User: The target is an ATP-binding cassette domain-containing protein from Pediococcus acidilactici, possibly just one domain of it.

Target sequence: MSKGKKYAIIGKSGCGKSTLLRLIQNCYPNYDGEMWVDDHNYREMSDASFLNLFSMIHQNVFIFSGTVRENITLFKDFPEQEIVAAAKSAGLQFLLEKLPQGLDTPIKEAGNSLSGGERQRISIARALIRQAPVLLLDEFTSALDQFTAQTIEKEIMILKEQTCIHVTHKLSEADEHLYDAILEIDAGQLVKVTQPNV

Starting minibinder, 83 residues: MERLDDAELELIDLYKEGDKVILEFKADNPREVAENPEVKRRLAKYKGTTIEIDEDEKTLTFKVKLSQRYGVLSDLQILLPIR

The two are predicted to dock like this:
Amino acid sequence: MSKGKKYAIIGKSGCGKSTLLRLIQNCYPNYDGEMWVDDHNYREMSDASFLNLFSMIHQNVFIFSGTVRENITLFKDFPEQEIVAAAKSAGLQFLLEKLPQGLDTPIKEAGNSLSGGERQRISIARALIRQAPVLLLDEFTSALDQFTAQTIEKEIMILKEQTCIHVTHKLSEADEHLYDAILEIDAGQLVKVTQPNV
Amino acid sequence: MERLDDAELELIDLYKEGDKVILEFKADNPREVAENPEVKRRLAKYKGTTIEIDEDEKTLTFKVKLSQRYGVLSDLQILLPIR
């Protein structure tokens, strides 16, 4: 898989997709070269450098009672411009404009007042601020309404600097053009590869 | 990837304390979560992470180095349903 490319992995059962994501995230140094998206030297990286290679955006969103800023940064100090850029890339501008203290607005009751899309955008900003070269997206829109899901998916797949791997059980025909390659997996076997824009 | 059956966590609090991040959860059976082989196996790589159980309050608390907070949180999200 090449830098900045967008991939979808589709399976009719979920039995192999999560295992594949775990394999990529946990065993990447052992699968360098022709089987993986990045270069041959990742196995020489420290554990901290390895964890910086991947960011995962999960189906289940984890929001805690802290500020929007703290939910994005998880208490690590980042330059303000990086926090703002991550929030913008995640599409949080409209939420932040209506919040009285913007990024410093406290989120109460683990974000129960936020829509599912707003919660997912915070989770996306959390993943983006790490600036990992690979984004692993695990069924990340399945709990969202169709319009919100399509909007968020489009916004992520336009990002130019990250390789994105979207693991899902379905992909609509209208969304196929967002991806450089679509890989269909059935019973743990690669059964089809589609390149929608070639 | 295997989720824990009937296990669910409710996030009570997540905060910084010195150089650590504290993850506090409510769970119906916190000991069952803490002693689950998959949880132990995935968290073993985060040396210095401690797990505290309060069976009376039904709480499970992870004390994590700031540098490891993302990894621990990501692994917990893989294993555990958020409710």

Where does the binder sit?

Expert: It lies against target loops bearing Phe62, Phe64, Leu74 and Phe75, beside strand residues Met56 and His58 and helical Arg130. All structures and outcomes here are computed, with no experiment behind them.

User: The first variant changes binder Phe25 to Tyr and Ser74 to Pro. Phe25, in strand 2, has no steady contact; Ser74, in helix 3, hydrogen-bonds to target His58.

Expert: It ranks lower than the starting baseline, with no reliable pose. Proline removes the hydroxyl and may distort the helix, though Tyr25 could contribute.

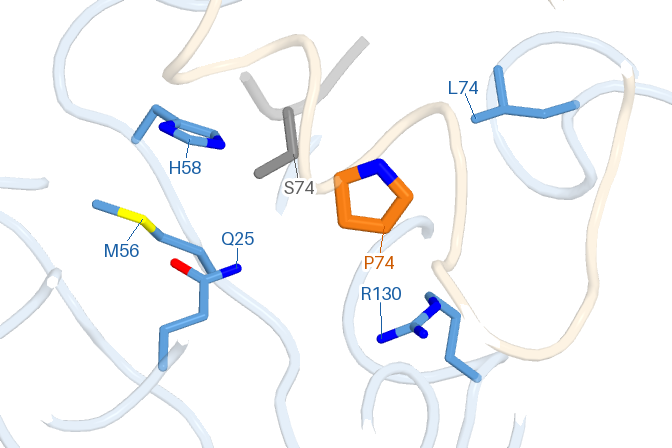
Ser74 to Pro overlaid on the earlier pose near target Met56, His58 and Arg130, with the old side chain gray, the new orange and target residues blue. In every panel, a dashed line is a polar contact in that particular model; a bond that most other predictions lack is treated as absent in the text.

User: What about Leu11 to Pro? This strand 1 leucine rests against target Phe62 and Phe64.

Expert: Predicted affinity is far higher, making this the baseline. Pro11 keeps those partners and adds target Ile63. The pose shifts: binder Leu66 leaves target Phe75, while Ile12 and Leu14 form backbone hydrogen bonds with target Ser65. Proline's rigid ring may set the strand up for that pairing.

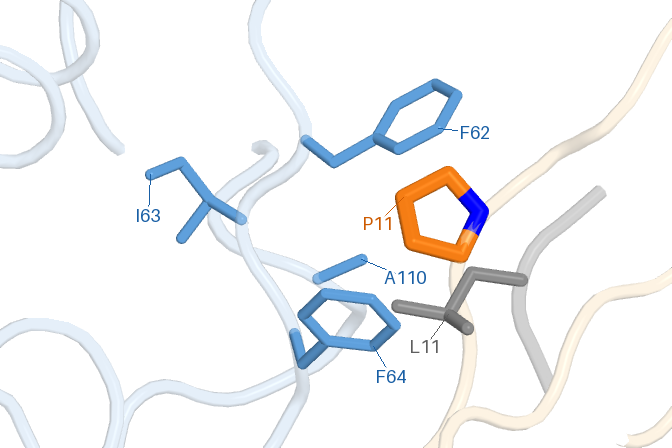
Leu11 to Pro beside target Phe62, Ile63 and Phe64.

User: Next come Leu14 to Glu and Ile78 to Ser. Leu14's neighbors include target Phe64, Glu70, Leu74 and Phe75; Ile78, in helix 3, meets target Arg43, Met56 and His58.

Expert: The variant ranks far lower and has no trustworthy pose. A carboxylate among greasy residues and near Glu70 is plausibly costly, but the edits aren't separated.

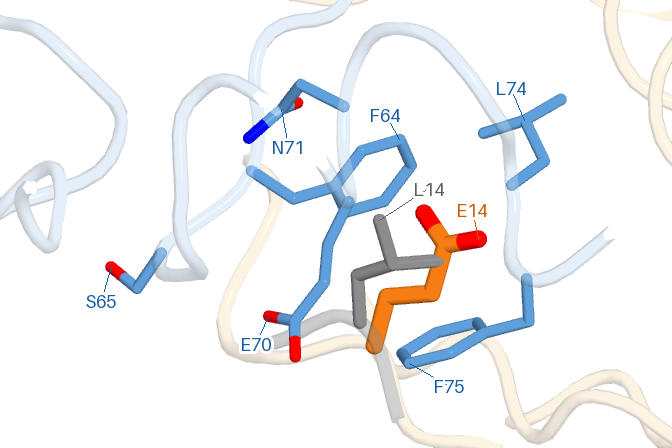
Leu14 to Glu overlaid on the earlier pose near target Phe64, Glu70 and Phe75.

User: And Phe25 to Met? The ring now contacts target Phe62 and Phe64.

Expert: The ranking is about level, so Phe25 stays. Methionine reaches both partners, suggesting a flexible hydrophobe can serve here.

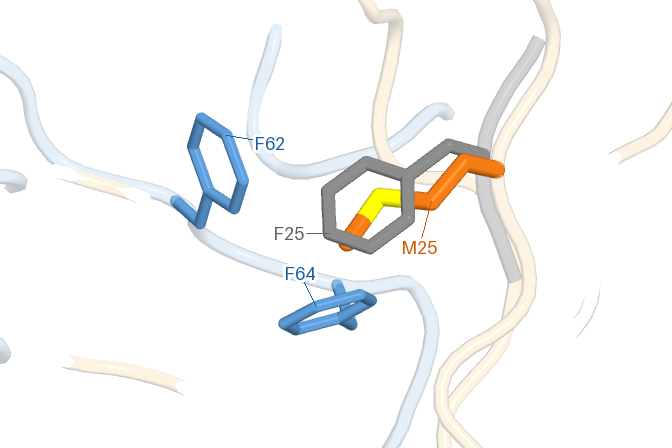
Phe25 to Met beside target Phe62 and Phe64.

User: Try Glu24 to Asp with Leu73 to Ala. Glu24, in strand 2, grazes target Phe64; Leu73, in helix 3, sits among target Phe62, Phe64, Leu74 and Arg126.

Expert: Predicted affinity is far lower. In a different pose, Ala73 meets target Phe64 and Ser65, and Asp24 brushes target Leu51. Losing leucine's central bulk is the likelier cause, though unisolated.

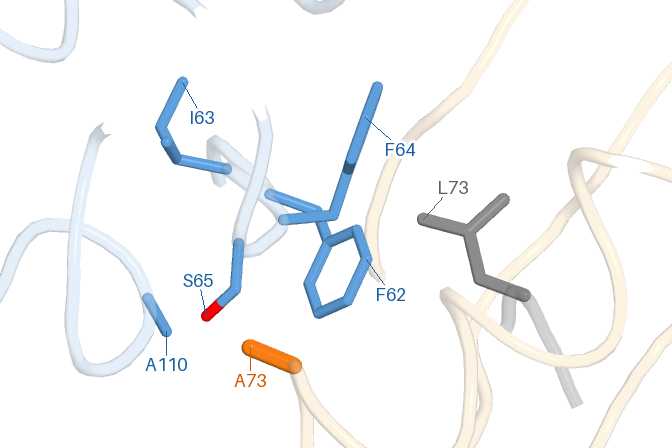
Leu73 to Ala near target Phe62, Phe64 and Ser65, with the old binder overlaid on the new pose.

User: How about Val21 to Phe and Tyr70 to Gln? Val21, in strand 2, touches target Phe75; Tyr70, in helix 3, leans on target Arg130.

Expert: This pair ranks far lower. Phe21 adds target Leu74 and Gln70 keeps Arg130, but binder Leu14 loses its Ser65 bond and its contact with target Asn71. Crowding at 21 or losing the ring at 70 could be responsible.

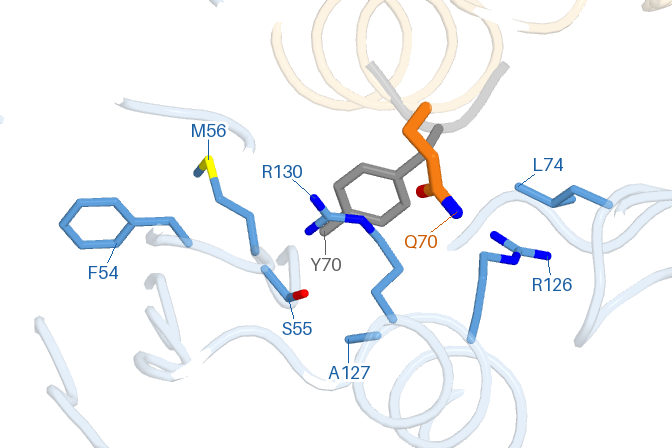
Tyr70 to Gln near target Met56, Arg126 and Arg130.

User: Suppose Tyr70 to Phe instead, with Ile82 to Asn, a tail residue that skims target Asn60.

Expert: It ranks higher and becomes the baseline. Phe70 nestles among target Leu74, Lys76, Phe78, Arg126, Ile129 and Arg130, while Asn82 only brushes target Gln59 and Asn60. Dropping the hydroxyl probably helps the ring settle into this pocket, though both edits share the result.

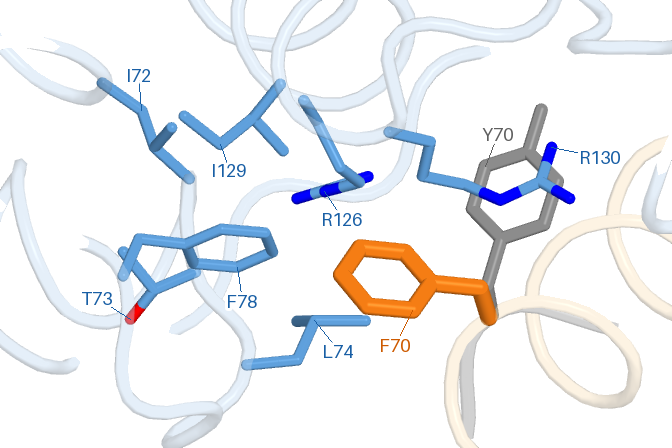
Tyr70 to Phe among target Leu74, Phe78, Arg126, Ile129 and Arg130.

User: Now Val21 to Met, at target Phe75, and Lys45 to Arg, where the loop lysine salt-bridges target Asp47.

Expert: Predicted affinity hardly moves, and neither edit is kept. Met21 adds target Leu74 as binder Leu14 loses it, perhaps an even trade. Arg45 preserves the charge and the bridge, and the tail rearranges around target Asn60.

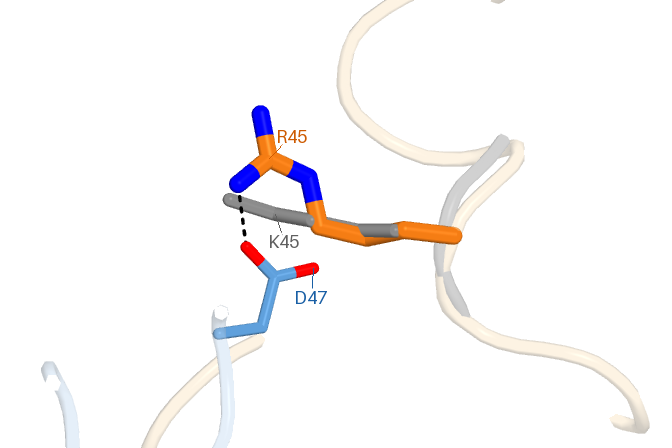
Lys45 to Arg beside target Asp47.

User: What of Leu23 to Phe and Arg69 to Gln? Leu23, in strand 2, contacts target Phe64. Arg69, in helix 3, touches target Leu74 and Lys76 and bonds to the Leu74 and Phe75 backbone.

Expert: Predicted affinity is higher, so both enter the baseline. Phe23 spans target Phe64 and Leu74, Gln69 retains the Leu74 contact and backbone bond, and binder Leu66 regains target Phe75. Fuller packing or removing a positive charge near Lys76 may explain the gain.

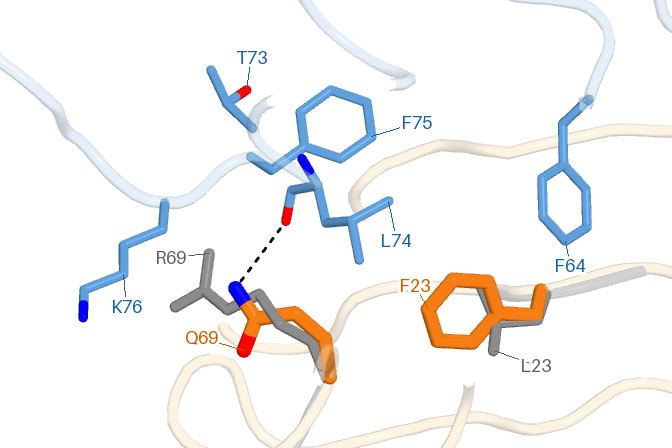
Arg69 to Gln and Leu23 to Phe near target Phe64, Leu74, Phe75 and Lys76.

User: Consider Tyr15 to Arg and Leu80 to Phe. Tyr15, in strand 1, grazes target Phe75; Leu80, in the tail, lies on target Asn60 and Phe62.

Expert: They rank about even with the baseline, which stands. Arg15 remains peripheral. Phe80 gives up the packing but takes over a backbone bond to Asn60 from binder Pro81, suggesting an adaptable tail.

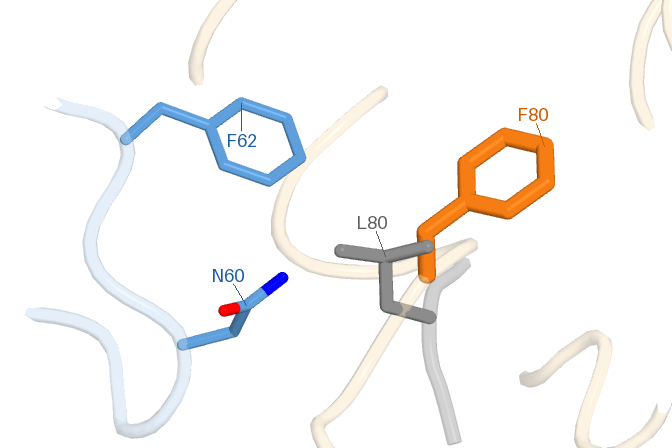
Leu80 to Phe near target Asn60 and Phe62.

User: And Leu14 to Ala with Ser74 to Asp? Leu14 touches target Phe64, Glu70, Leu74 and Phe75 and pairs with Ser65; Ser74 bonds to target His58.

Expert: There is little change in rank, and neither is adopted. Ala14 retains only Phe64 and Phe75, while Asp74 keeps His58 and adds a salt bridge to target Arg130. That gain may offset the loss.

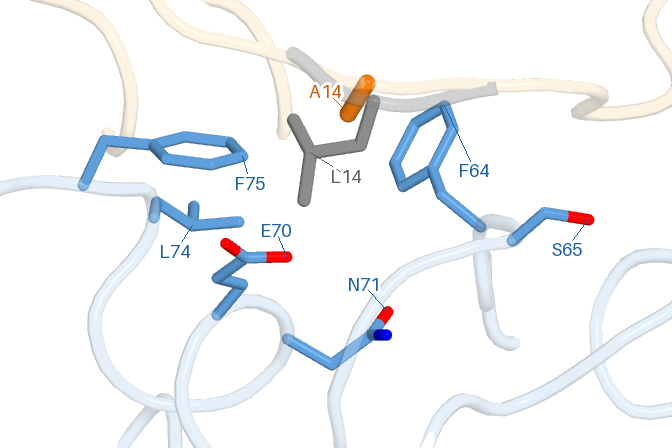
Leu14 to Ala near target Phe64, Ser65, Leu74 and Phe75.

User: Then Met1 to Gln and Pro81 to Ser? Met1 has no lasting contact; Pro81's backbone bonds to target Asn60.

Expert: This variant ranks lower. Gln1 stays unengaged, and Ser81 only skims target Asn60 and Asp138. Binder Leu80 and Asn82 lose packing, although Leu80 now bonds to Asn60 and binder Arg83 bridges to target Glu139. Proline may have steadied the tail, but neither edit is tested alone.

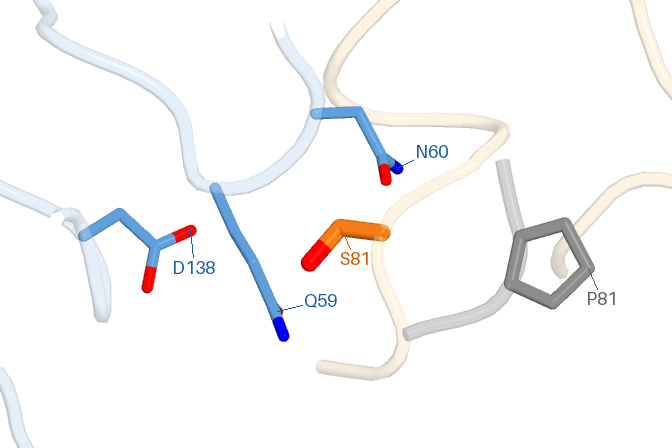
Pro81 to Ser near target Gln59, Asn60 and Asp138, with the old binder overlaid on the new pose.

User: What does Ile12 to Leu do? Its backbone hydrogen-bonds to target Ser65.

Expert: Predicted affinity is essentially unchanged, so Ile12 remains. Leu12 keeps the backbone-to-backbone pairing, which presumably depends little on this side chain.

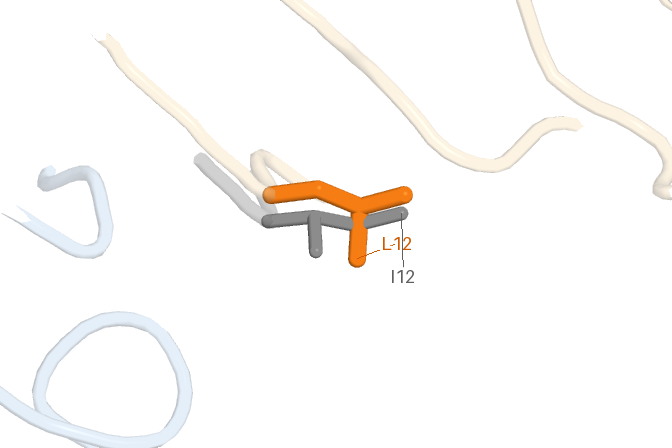
Ile12 to Leu, with no target residue close enough to draw.

User: Take Ile78 to Thr and Arg83 to Asn. Ile78 rests on target Met56 and His58; terminal Arg83 brushes target Gln59.

Expert: The rank holds roughly steady, as does the baseline. Thr78 only grazes its partners, and Asn83 skims target Gln59 and Asn60. Tight packing at 78 seems dispensable.

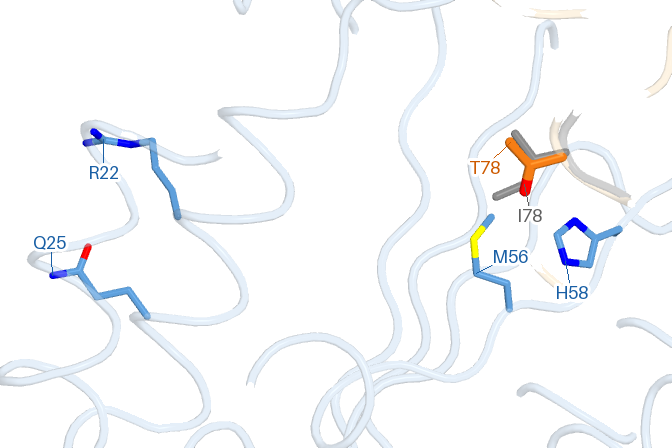
Ile78 to Thr near target Met56 and His58.

User: How does Lys16 to Phe fare? This strand 1 lysine lies against target Phe75.

Expert: It ranks far lower, and no dependable pose emerges. The spot may need a flexible or charged side chain, but the contacts don't settle why.

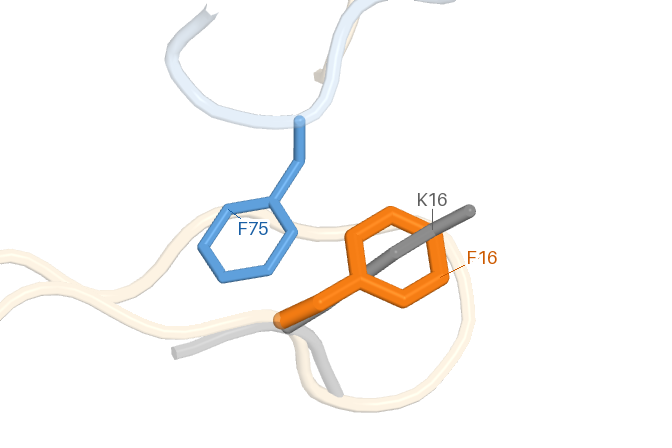
Lys16 to Phe overlaid on the earlier pose beside target Phe75.

User: And Tyr15 to Arg alone, at the edge of target Phe75?

Expert: Predicted affinity is much the same, and Tyr15 stays. Arginine also just grazes Phe75, so this position probably contributes little.

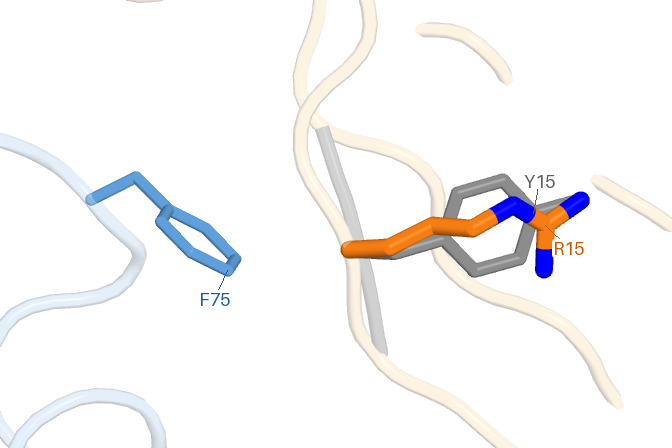
Tyr15 to Arg near target Phe75.

User: What about Leu9 to Trp and Leu66 to Tyr? These loop leucines touch target Phe62 and Phe75, respectively.

Expert: Together they rank lower. Trp9 has no steady contact, while Tyr66 swaps its Phe75 packing for target Lys76 and bonds to the backbone of target Phe75 and Asp77. The tail also rearranges at target Asn60. The new bonds apparently don't repay the lost hydrophobic contacts.

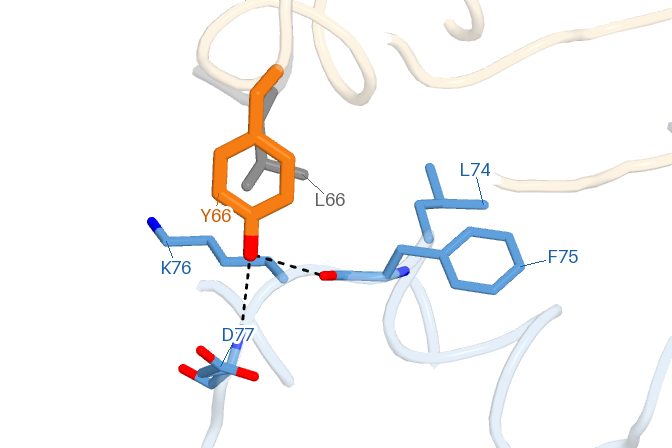
Leu66 to Tyr near target Phe75, Lys76 and Asp77.

User: Which design is best overall?

Expert: The one combining Leu11 to Pro, Leu23 to Phe, Arg69 to Gln, Tyr70 to Phe and Ile82 to Asn. It ranks far higher than the start, with a confidently predicted interface.

Final sequence: MERLDDAELEPIDLYKEGDKVIFEFKADNPREVAENPEVKRRLAKYKGTTIEIDEDEKTLTFKVKLSQQFGVLSDLQILLPNR

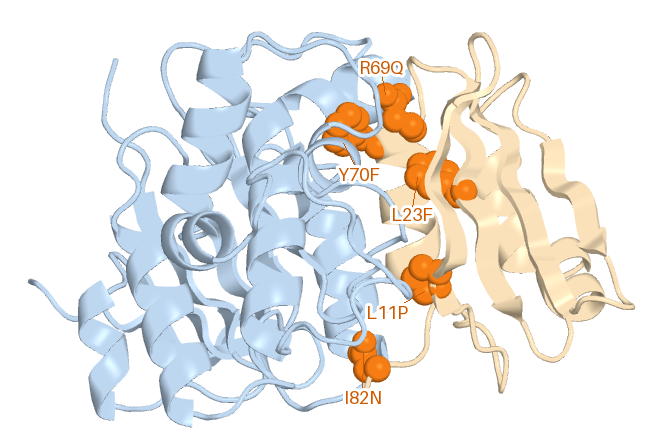
The final complex, target pale blue and binder pale orange, with side chains that differ from the start as orange spheres.

User: So what does this target want from a binder?

Expert: The predictions favor hydrophobic cover over target Phe62, Phe64, Leu74 and Phe75, supplied by binder Pro11, Leu14, Val21, Phe23, Leu73 and Phe or Met at 25. Proline at 11, accompanied by backbone pairing with target Ser65, is the clearest single gain. They also favor Phe70 in the pocket by target Phe78 and Ile129, neutral Gln69 bonding to the target backbone, and a small polar residue at 74 for target His58.

The clearest thing to avoid is phenylalanine in place of Lys16. Paired edits also caution against an acid at 14, alanine at 73, proline at 74, glutamine at 70, large rings at 9, 21 or 66, and replacing Pro81, though their individual shares remain uncertain.